# Fitting a nanobody to a plastocyanin-like domain

A loop methionine, just past the end of a strand and with other methionines nearby, marked this site on a plastocyanin-like domain-containing protein from Pseudomonadota. The binder was a 124-residue nanobody.

Target sequence: MTEKGQHQPIIVRSGERVVLSLHNMSMMAHPMHLHGHVFQVVGLNGRRVAGALRDTVHVSPMSMVDVALDAGEAARWMLHCHHMPHLATGMITEFAVTASA

Starting nanobody: QVQLVESGGGLVQAGGSLRLSCAASGFTSSNYIMGWYRQAPGKQRELVAAIDTGGNAMYGDSVKGRFTISRGNAKNTVYLQMNSLSVEDTAVYYCARQLPISIYPEGGEPPGYWGQGTQVTVSS

Computed backbone of the complex, before any changes:
Amino acid sequence: MTEKGQHQPIIVRSGERVVLSLHNMSMMAHPMHLHGHVFQVVGLNGRRVAGALRDTVHVSPMSMVDVALDAGEAARWMLHCHHMPHLATGMITEFAVTASA
Amino acid sequence: QVQLVESGGGLVQAGGSLRLSCAASGFTSSNYIMGWYRQAPGKQRELVAAIDTGGNAMYGDSVKGRFTISRGNAKNTVYLQMNSLSVEDTAVYYCARQLPISIYPEGGEPPGYWGQGTQVTVSS
């Protein structure tokens, strides 16, 4: 497994409006959780939507989900699959919020 | 060096068929989840089909029943058979080696290894 595709941190500035795209190319749904933030689902499979605020989103097999959030306090937060076996095998990335300039 | 080269695109009339090929080099494609994405003008890139290391195929709802993904073991190649094409299938089709889930900023570079794409144009 290469670090290029799985372990690259997402780096943003505190207070920045961010939209993240989550693509599921697997046969399993993944409940993806972001620490320290809430987000709104704003896209489903290329369609714009106005979803609820949440800290976890269920990404169905062969689905694309877009989530929008305001980056919070500067810290190194985690974004990971909430299924513990998937977390243990590295279905995790860093959401790194840096201080505003 | 990992490379993915798509071929088989072109112009086809509605109701027609095309077969896309993705030749992989620098790695053994059967050891990875391989997939096809497409991007139509003005739209986000869309997952089309994927095949896992066990040979299980998965499809997006819009192509289910019409498209078939498969592997050619001897040629380190992944195929996409596209039947019953319609104008809504017009797009650039990309082959990819990806993780089970990918996360990236919208407008940024999607993670993973991608081919250059092959144009499929369906005329009515």

All structures and outcomes here were predicted by computation, and none was measured. Numbering runs sequentially along each chain, without an antibody scheme.

In the starting model, the binder's third binding loop, CDR3, lay alongside a target strand. Its Pro100, Ser102, Tyr104 and Glu106 made backbone hydrogen bonds with target Met25, His23, Ser21 and Val19, respectively. Between them, binder Ile101 and Ile103 met largely hydrophobic surfaces, while CDR2 and the framework covered target Met25, Met27 and Met62.

In each trial, a script made replacements in the best binder so far, called the reference.

## Trial 1: Gln101 and Thr102

Glutamine in place of Ile101, with threonine in place of Ser102, was predicted to hurt binding. Ile101 had rested against target His30, Met32 and Met91, which may suit a polar amide poorly. The variant could not be placed reliably, so its contacts were unknown.

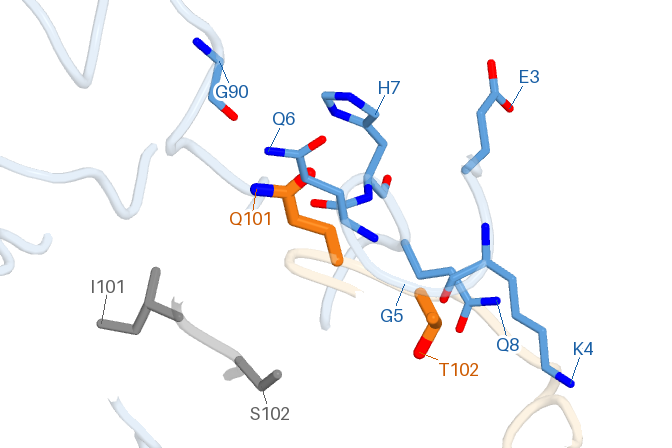
Gln101 and Thr102 laid onto the reference pose near target Glu3 to Gln8, with old side chains gray, new ones orange and target residues blue. In every panel, a dashed line is a polar contact in that particular model; the text follows the consensus of the predictions, so the two can differ.

## Trial 2: Phe52 and Leu102

The computed verdict on phenylalanine in place of Asp52 and leucine in place of Ser102 was reduced binding. Asp52 had grazed target Met27, and Ser102 had paired with the target's backbone. Both replacements added bulk, but without a trustworthy pose neither could be singled out.

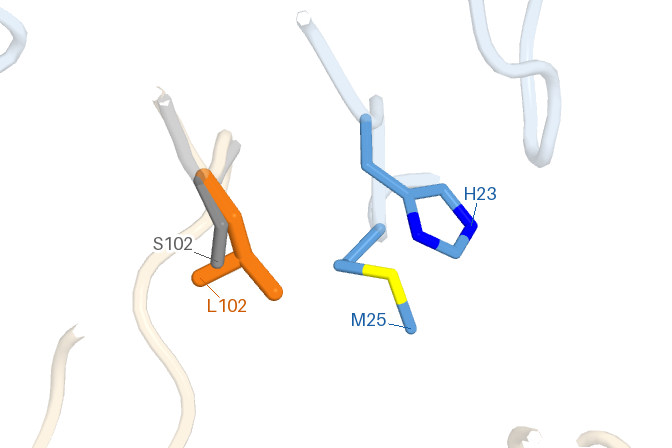
Leucine in place of Ser102, with target His23 and Met25.

## Trial 3: Met52 and His97

Computationally, the binder carrying methionine in place of Asp52 and histidine in place of Arg97 bound far less favorably than the reference. Its position was uncertain. The original residues had made little or no contact with the target, leaving so large a loss unexplained.

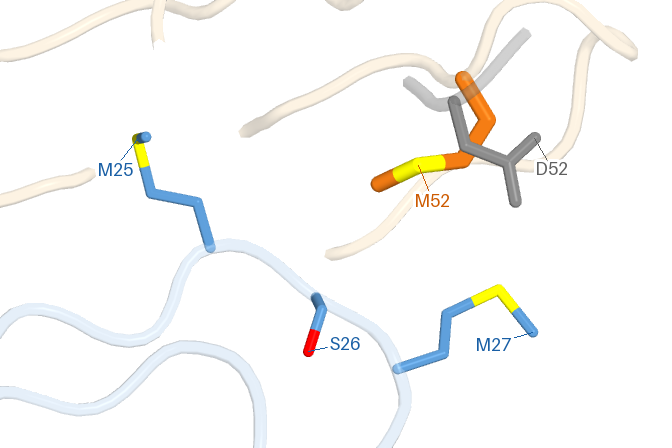
Methionine in place of Asp52, with target Met25, Ser26 and Met27.

## Trial 4: Leu104

With leucine in place of Tyr104, the modelled interface was likely worse than the reference's. Beyond its backbone pairing, the tyrosine had lain against target Ser21 and His23 and hydrogen-bonded to the latter. No dependable pose emerged for leucine, plausibly because it lacks both the flat ring and the hydroxyl.

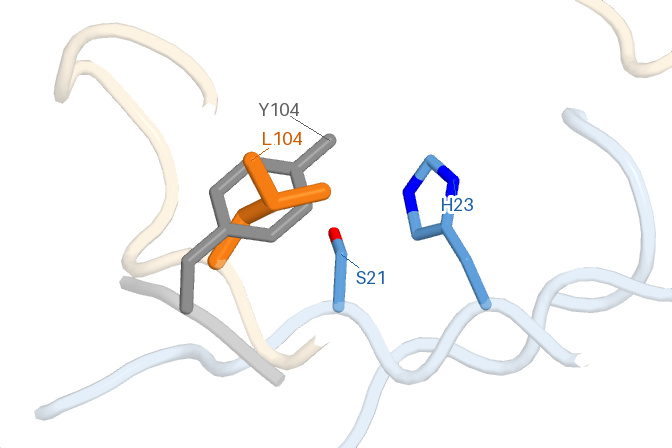
Leucine in place of Tyr104, with target Ser21 and His23.

## Trial 5: Arg50 and Tyr103

The variant with arginine in place of Ala50 and tyrosine in place of Ile103 was expected to bind less tightly. Ala50 had touched target Met62, and Ile103 target Leu22 and Leu79. Either larger side chain may have crowded its site, though the model settled on no clear arrangement.

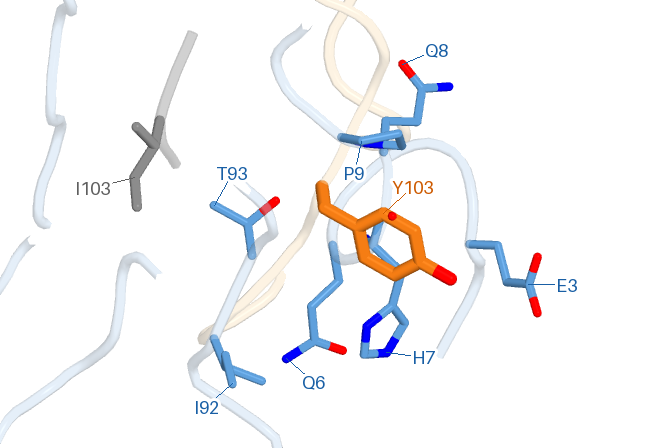
Tyrosine in place of Ile103, laid onto the reference pose near target His7, Pro9, Ile92 and Thr93.

## Trial 6: His97 and Leu98

Next came histidine in place of Arg97 and leucine in place of Gln98. Predicted binding stayed about the same, and the reference was kept. Position 97 had no steady partner before or after. Leu98 gave up glutamine's contact with target Met25, and binder Ile101 lost target Met32, apparently at little cost.

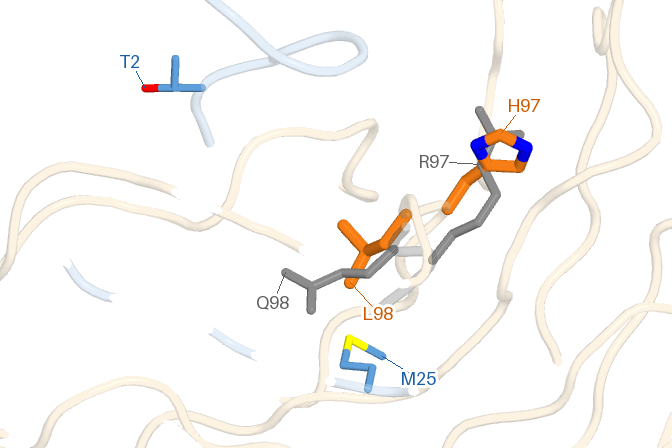
Binder replacements His97 and Leu98, with target Thr2 and Met25.

## Trial 7: Glu58, Ser106 and Leu113

Glutamate in place of Met58, serine in place of Glu106 and leucine in place of Tyr113 together hurt predicted binding. Met58 had covered target Ser26, Met27 and Met62, where a charge might be costly to bury. With the pose unresolved, the replacements beside target Val19 and Lys4 could also have contributed.

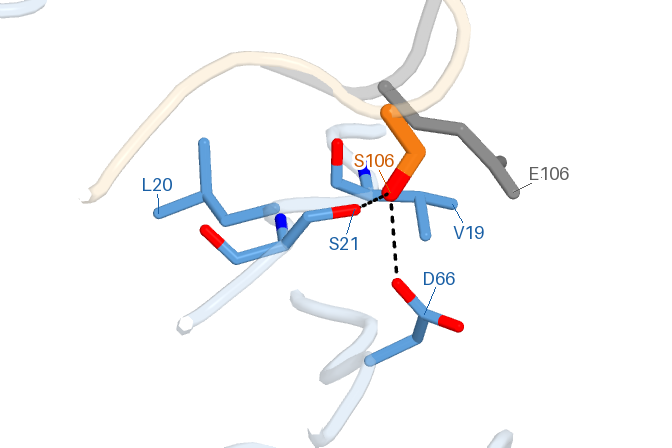
Serine in place of Glu106, with target Val19, Leu20, Ser21 and Asp66.

## Trial 8: Asn106

The verdict on asparagine in place of Glu106 was essentially unchanged binding in the model. Asparagine preserved the contacts with target Val19, removed a negative charge near target Asp66, and hydrogen-bonded to that residue and target Ser21. Such bonds may merely replace bonds to water. The replacement was not kept.

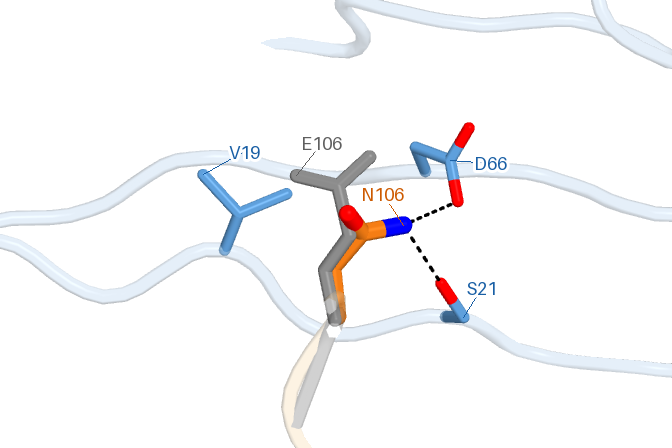
Asparagine in place of Glu106, with target Val19, Ser21 and Asp66.

## Trial 9: Met33, Thr97 and Ser100

With methionine in place of Ile33, threonine in place of Arg97 and serine in place of Pro100, computed binding compared unfavorably with the reference. Pro100 had bonded to the backbone of target Met25, and its ring may have steadied the loop. The other replacements and an unreliable pose left that uncertain.

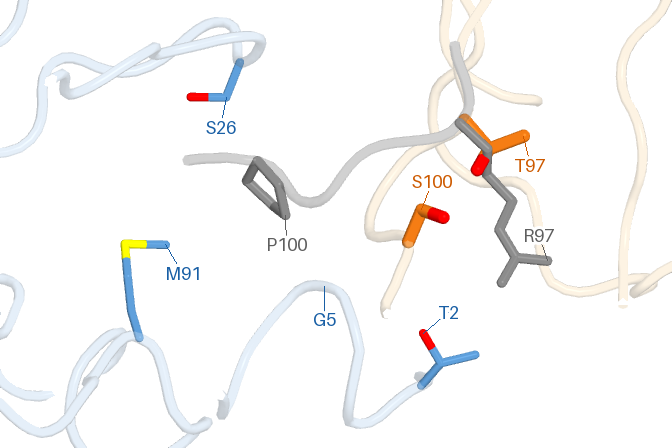
Binder Ser100 and Thr97 laid onto the reference pose near target Thr2, Gly5, Ser26 and Met91.

## Trial 10: Leu58, His102 and Asp112

For leucine in place of Met58, histidine in place of Ser102 and aspartate in place of Gly112, the predicted interface was far worse. The old residues had met the target's methionine patch, His23 and, lightly, Lys4 and Gly5. No convincing complex was found to show which disturbance mattered.

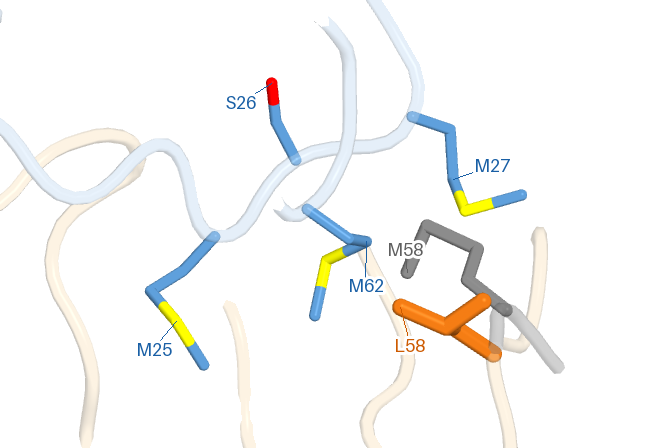
Leucine in place of Met58, with target Met25, Ser26, Met27 and Met62.

## Trial 11: Pro99

The variant with proline in place of Leu99 was expected to bind more tightly, and it became the reference. Both residues leaned on target Gln6, so that contact did not explain the gain. Proline restricts the backbone, and next to binder Pro100 it may have held CDR3 in a shape suited to strand pairing.

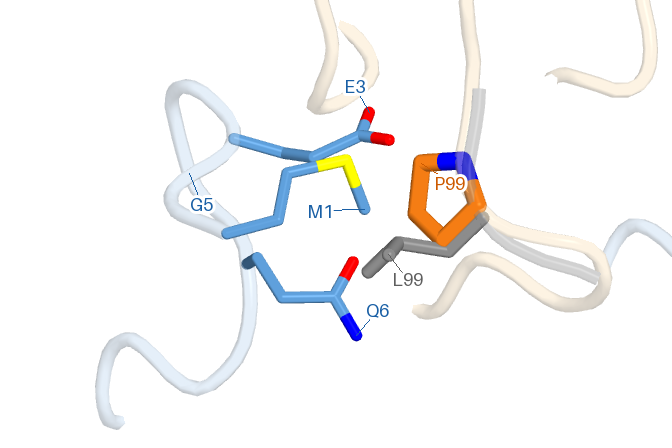
Proline in place of Leu99, with target Met1, Glu3, Gly5 and Gln6.

## Trial 12: Leu33, Trp59 and Met112

Then came leucine in place of Ile33, tryptophan in place of Tyr59 and methionine in place of Gly112. They weakened predicted binding. Leu33 still touched target Met25, but Trp59 lost a faint contact with target Met62, and Met112 lacked glycine's backbone bond to target Lys4. The binder shifted, gaining some contacts while its Leu47 left both methionines, perhaps a poor exchange.

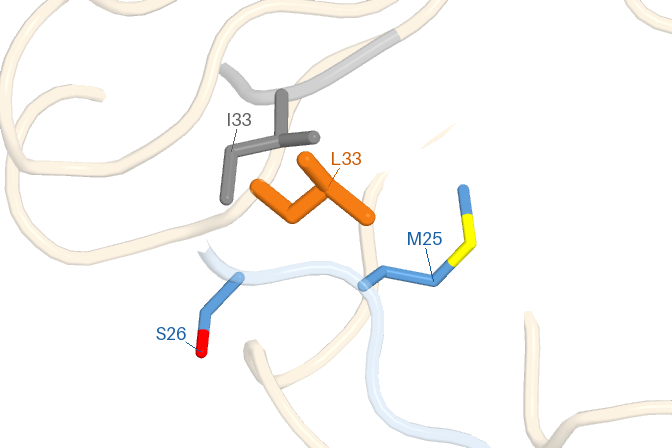
Leucine in place of Ile33, with target Met25 and Ser26.

## Trial 13: Asn59, Asp102 and Arg109

Asparagine in place of Tyr59, aspartate in place of Ser102 and arginine in place of Glu109 hurt modelled binding badly. Positions 59 and 102 kept their contacts, but binder residues 109, 111 and 112 lost theirs with target Lys4 or Gly5. That loosening, or a charge beside the paired strand, may have been responsible.

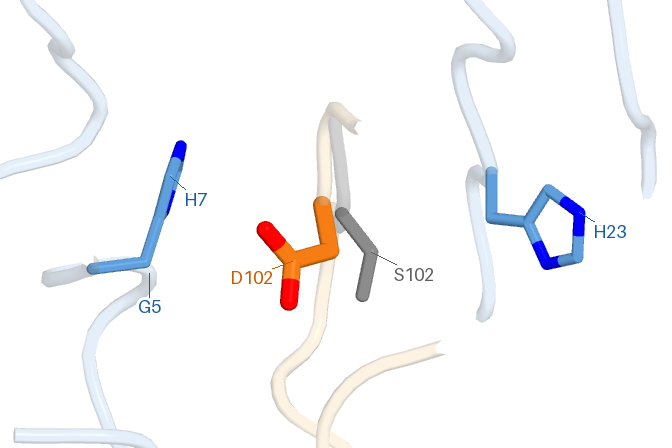
Aspartate in place of Ser102, with target Gly5, His7 and His23.

## Trial 14: Arg33, Ser53 and Val103

The computed verdict on arginine in place of Ile33, serine in place of Thr53 and valine in place of Ile103 was improved binding. All three entered the reference.

Arg33 stayed against target Met25 and added a hydrogen bond to its backbone, as a long side chain with a polar tip can. Val103 retained target Ile10, Leu22 and Leu79 and also reached Leu20, while position 53 remained without a steady partner. Binder Tyr37 and Gln44 gained contacts too, and no single replacement could be credited.

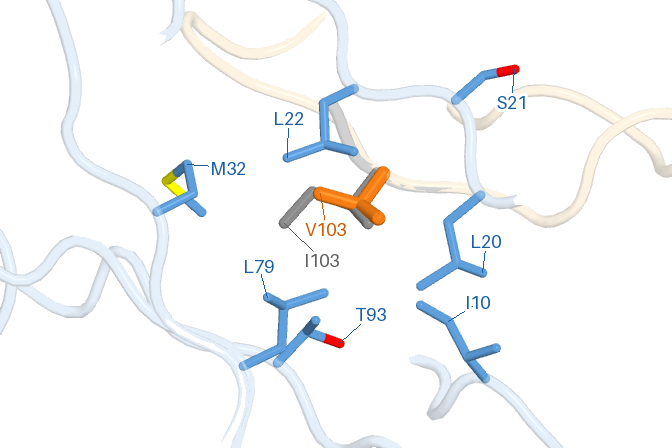
Valine in place of Ile103, with target Ile10, Leu20, Leu22 and Leu79.

## Trial 15: Ile33 and Tyr98

Computationally, the binder carrying isoleucine in place of Arg33 and tyrosine in place of Gln98 bound far less favorably. Both new residues touched target Met25, but arginine's hydrogen bond disappeared, as did contacts from binder Gln44, Leu47 and Ala50. Losing arginine, accommodating tyrosine or both could have caused the drop.

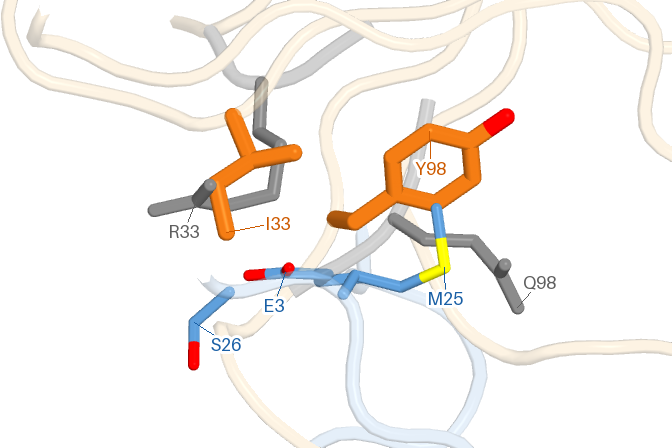
Binder replacements Ile33 and Tyr98, with target Glu3, Met25 and Ser26.

## Trial 16: Ile102 and Asp109

With isoleucine in place of Ser102 and aspartate in place of Glu109, the modelled interface was likely better, and both were carried forward. Ile102 kept the backbone bond and added packing against target His7 and His23. Asp109 lost a glancing contact with target Lys4, and binder Arg97 lost a salt bridge to target Glu3.

Isoleucine is both hydrophobic and branched near the backbone, a shape that suits strands. Threonine, leucine, histidine and aspartate each lack at least one of those traits, although none of the five was tried alone.

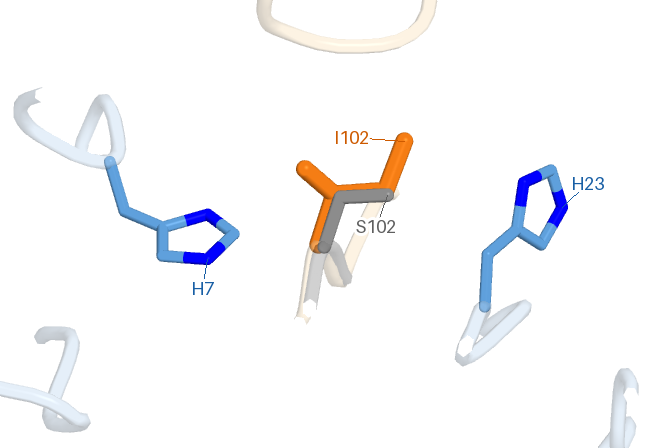
Isoleucine in place of Ser102, with target His7 and His23.

## Trial 17: Ile33 and Phe101

The variant with isoleucine in place of Arg33 and phenylalanine in place of Ile101 was expected to bind less tightly. The ring reached further, to target Leu22, His23 and Val59, but the backbone hydrogen bond to target His7 vanished. So did arginine's bond to target Met25 and the salt bridge it had by then formed with target Glu3. Broader packing apparently did not compensate.

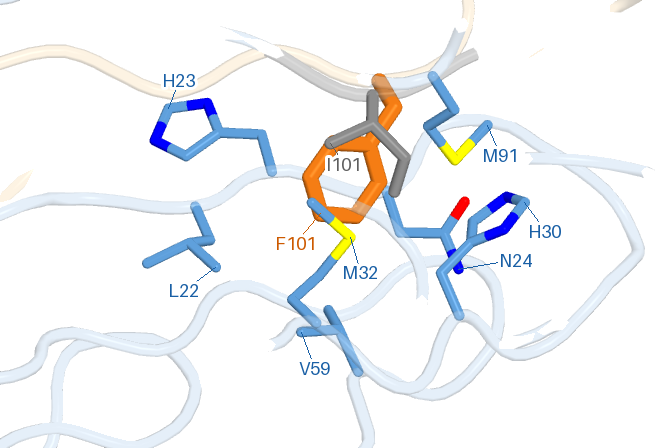
Phenylalanine in place of Ile101, with target Leu22, His30, Met32, Val59 and Met91.

## Trial 18: Leu103

This trial put leucine in place of Val103. It reduced predicted binding. Leucine met the same target residues, Ile10, Leu20, Leu22 and Leu79, while binder Ile101 lost target Met32 and binder Pro99 gained target Glu3. The longer, differently branched side chain may have nudged its neighbours out of position.

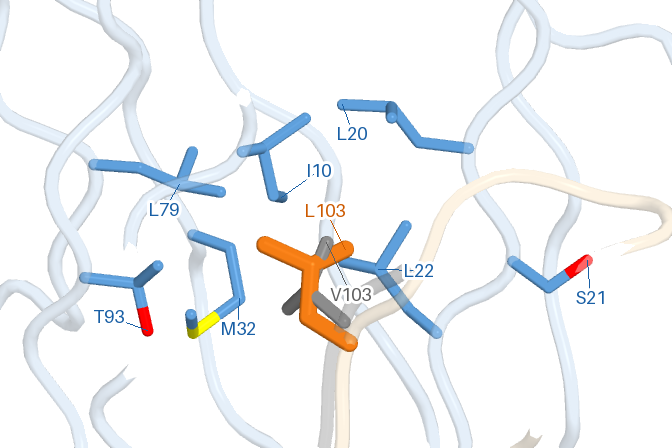
Leucine in place of Val103, with target Ile10, Leu20, Leu22, Met32 and Leu79.

## The final design

The best design came from trial 16 and was predicted to bind far better than the start. It carried Arg33, Ser53, Pro99, Ile102, Val103 and Asp109.

Final nanobody: QVQLVESGGGLVQAGGSLRLSCAASGFTSSNYRMGWYRQAPGKQRELVAAIDSGGNAMYGDSVKGRFTISRGNAKNTVYLQMNSLSVEDTAVYYCARQPPIIVYPEGGDPPGYWGQGTQVTVSS

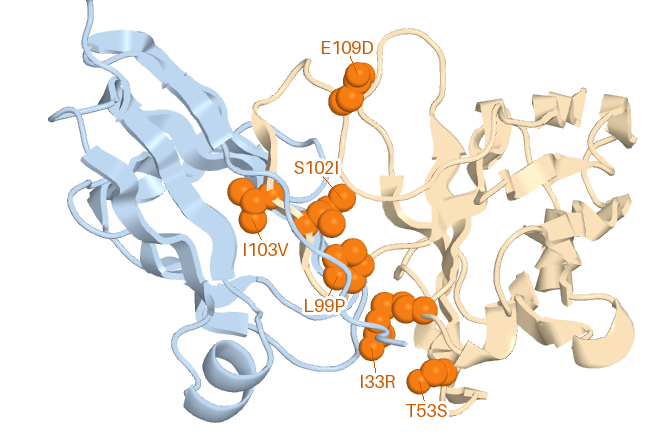
The final complex, with the target pale blue, the binder pale orange and the replaced side chains as orange spheres.

## What this target wants from a binder

The predictions favored a CDR3 whose residues 100 to 106 paired with the target's backbone from Met25 to Val19, led in by prolines at 99 and 100. Compact, branched hydrophobic side chains followed: Ile101 against target His30, Met32 and Met91, Ile102 against target His7 and His23, and Val103 among the target's leucines. Tyrosine outperformed leucine at 104, whereas 106 accepted glutamate or asparagine.

Outside that loop, the favored design used Arg33 to engage target Glu3 and Met25. Binder Tyr37, Leu47, Ala50 and Met58 gave the target's methionines a mostly nonpolar cover.

The predictions went against larger residues at 103 and, less certainly because replacements came in groups, against glutamine or phenylalanine at 101, charges at 50, 58 or 102, bulky hydrophobic residues at 52, and replacing Arg33 or Gly112. They favored side chains that fitted the paired strand over those that simply touched more of the target.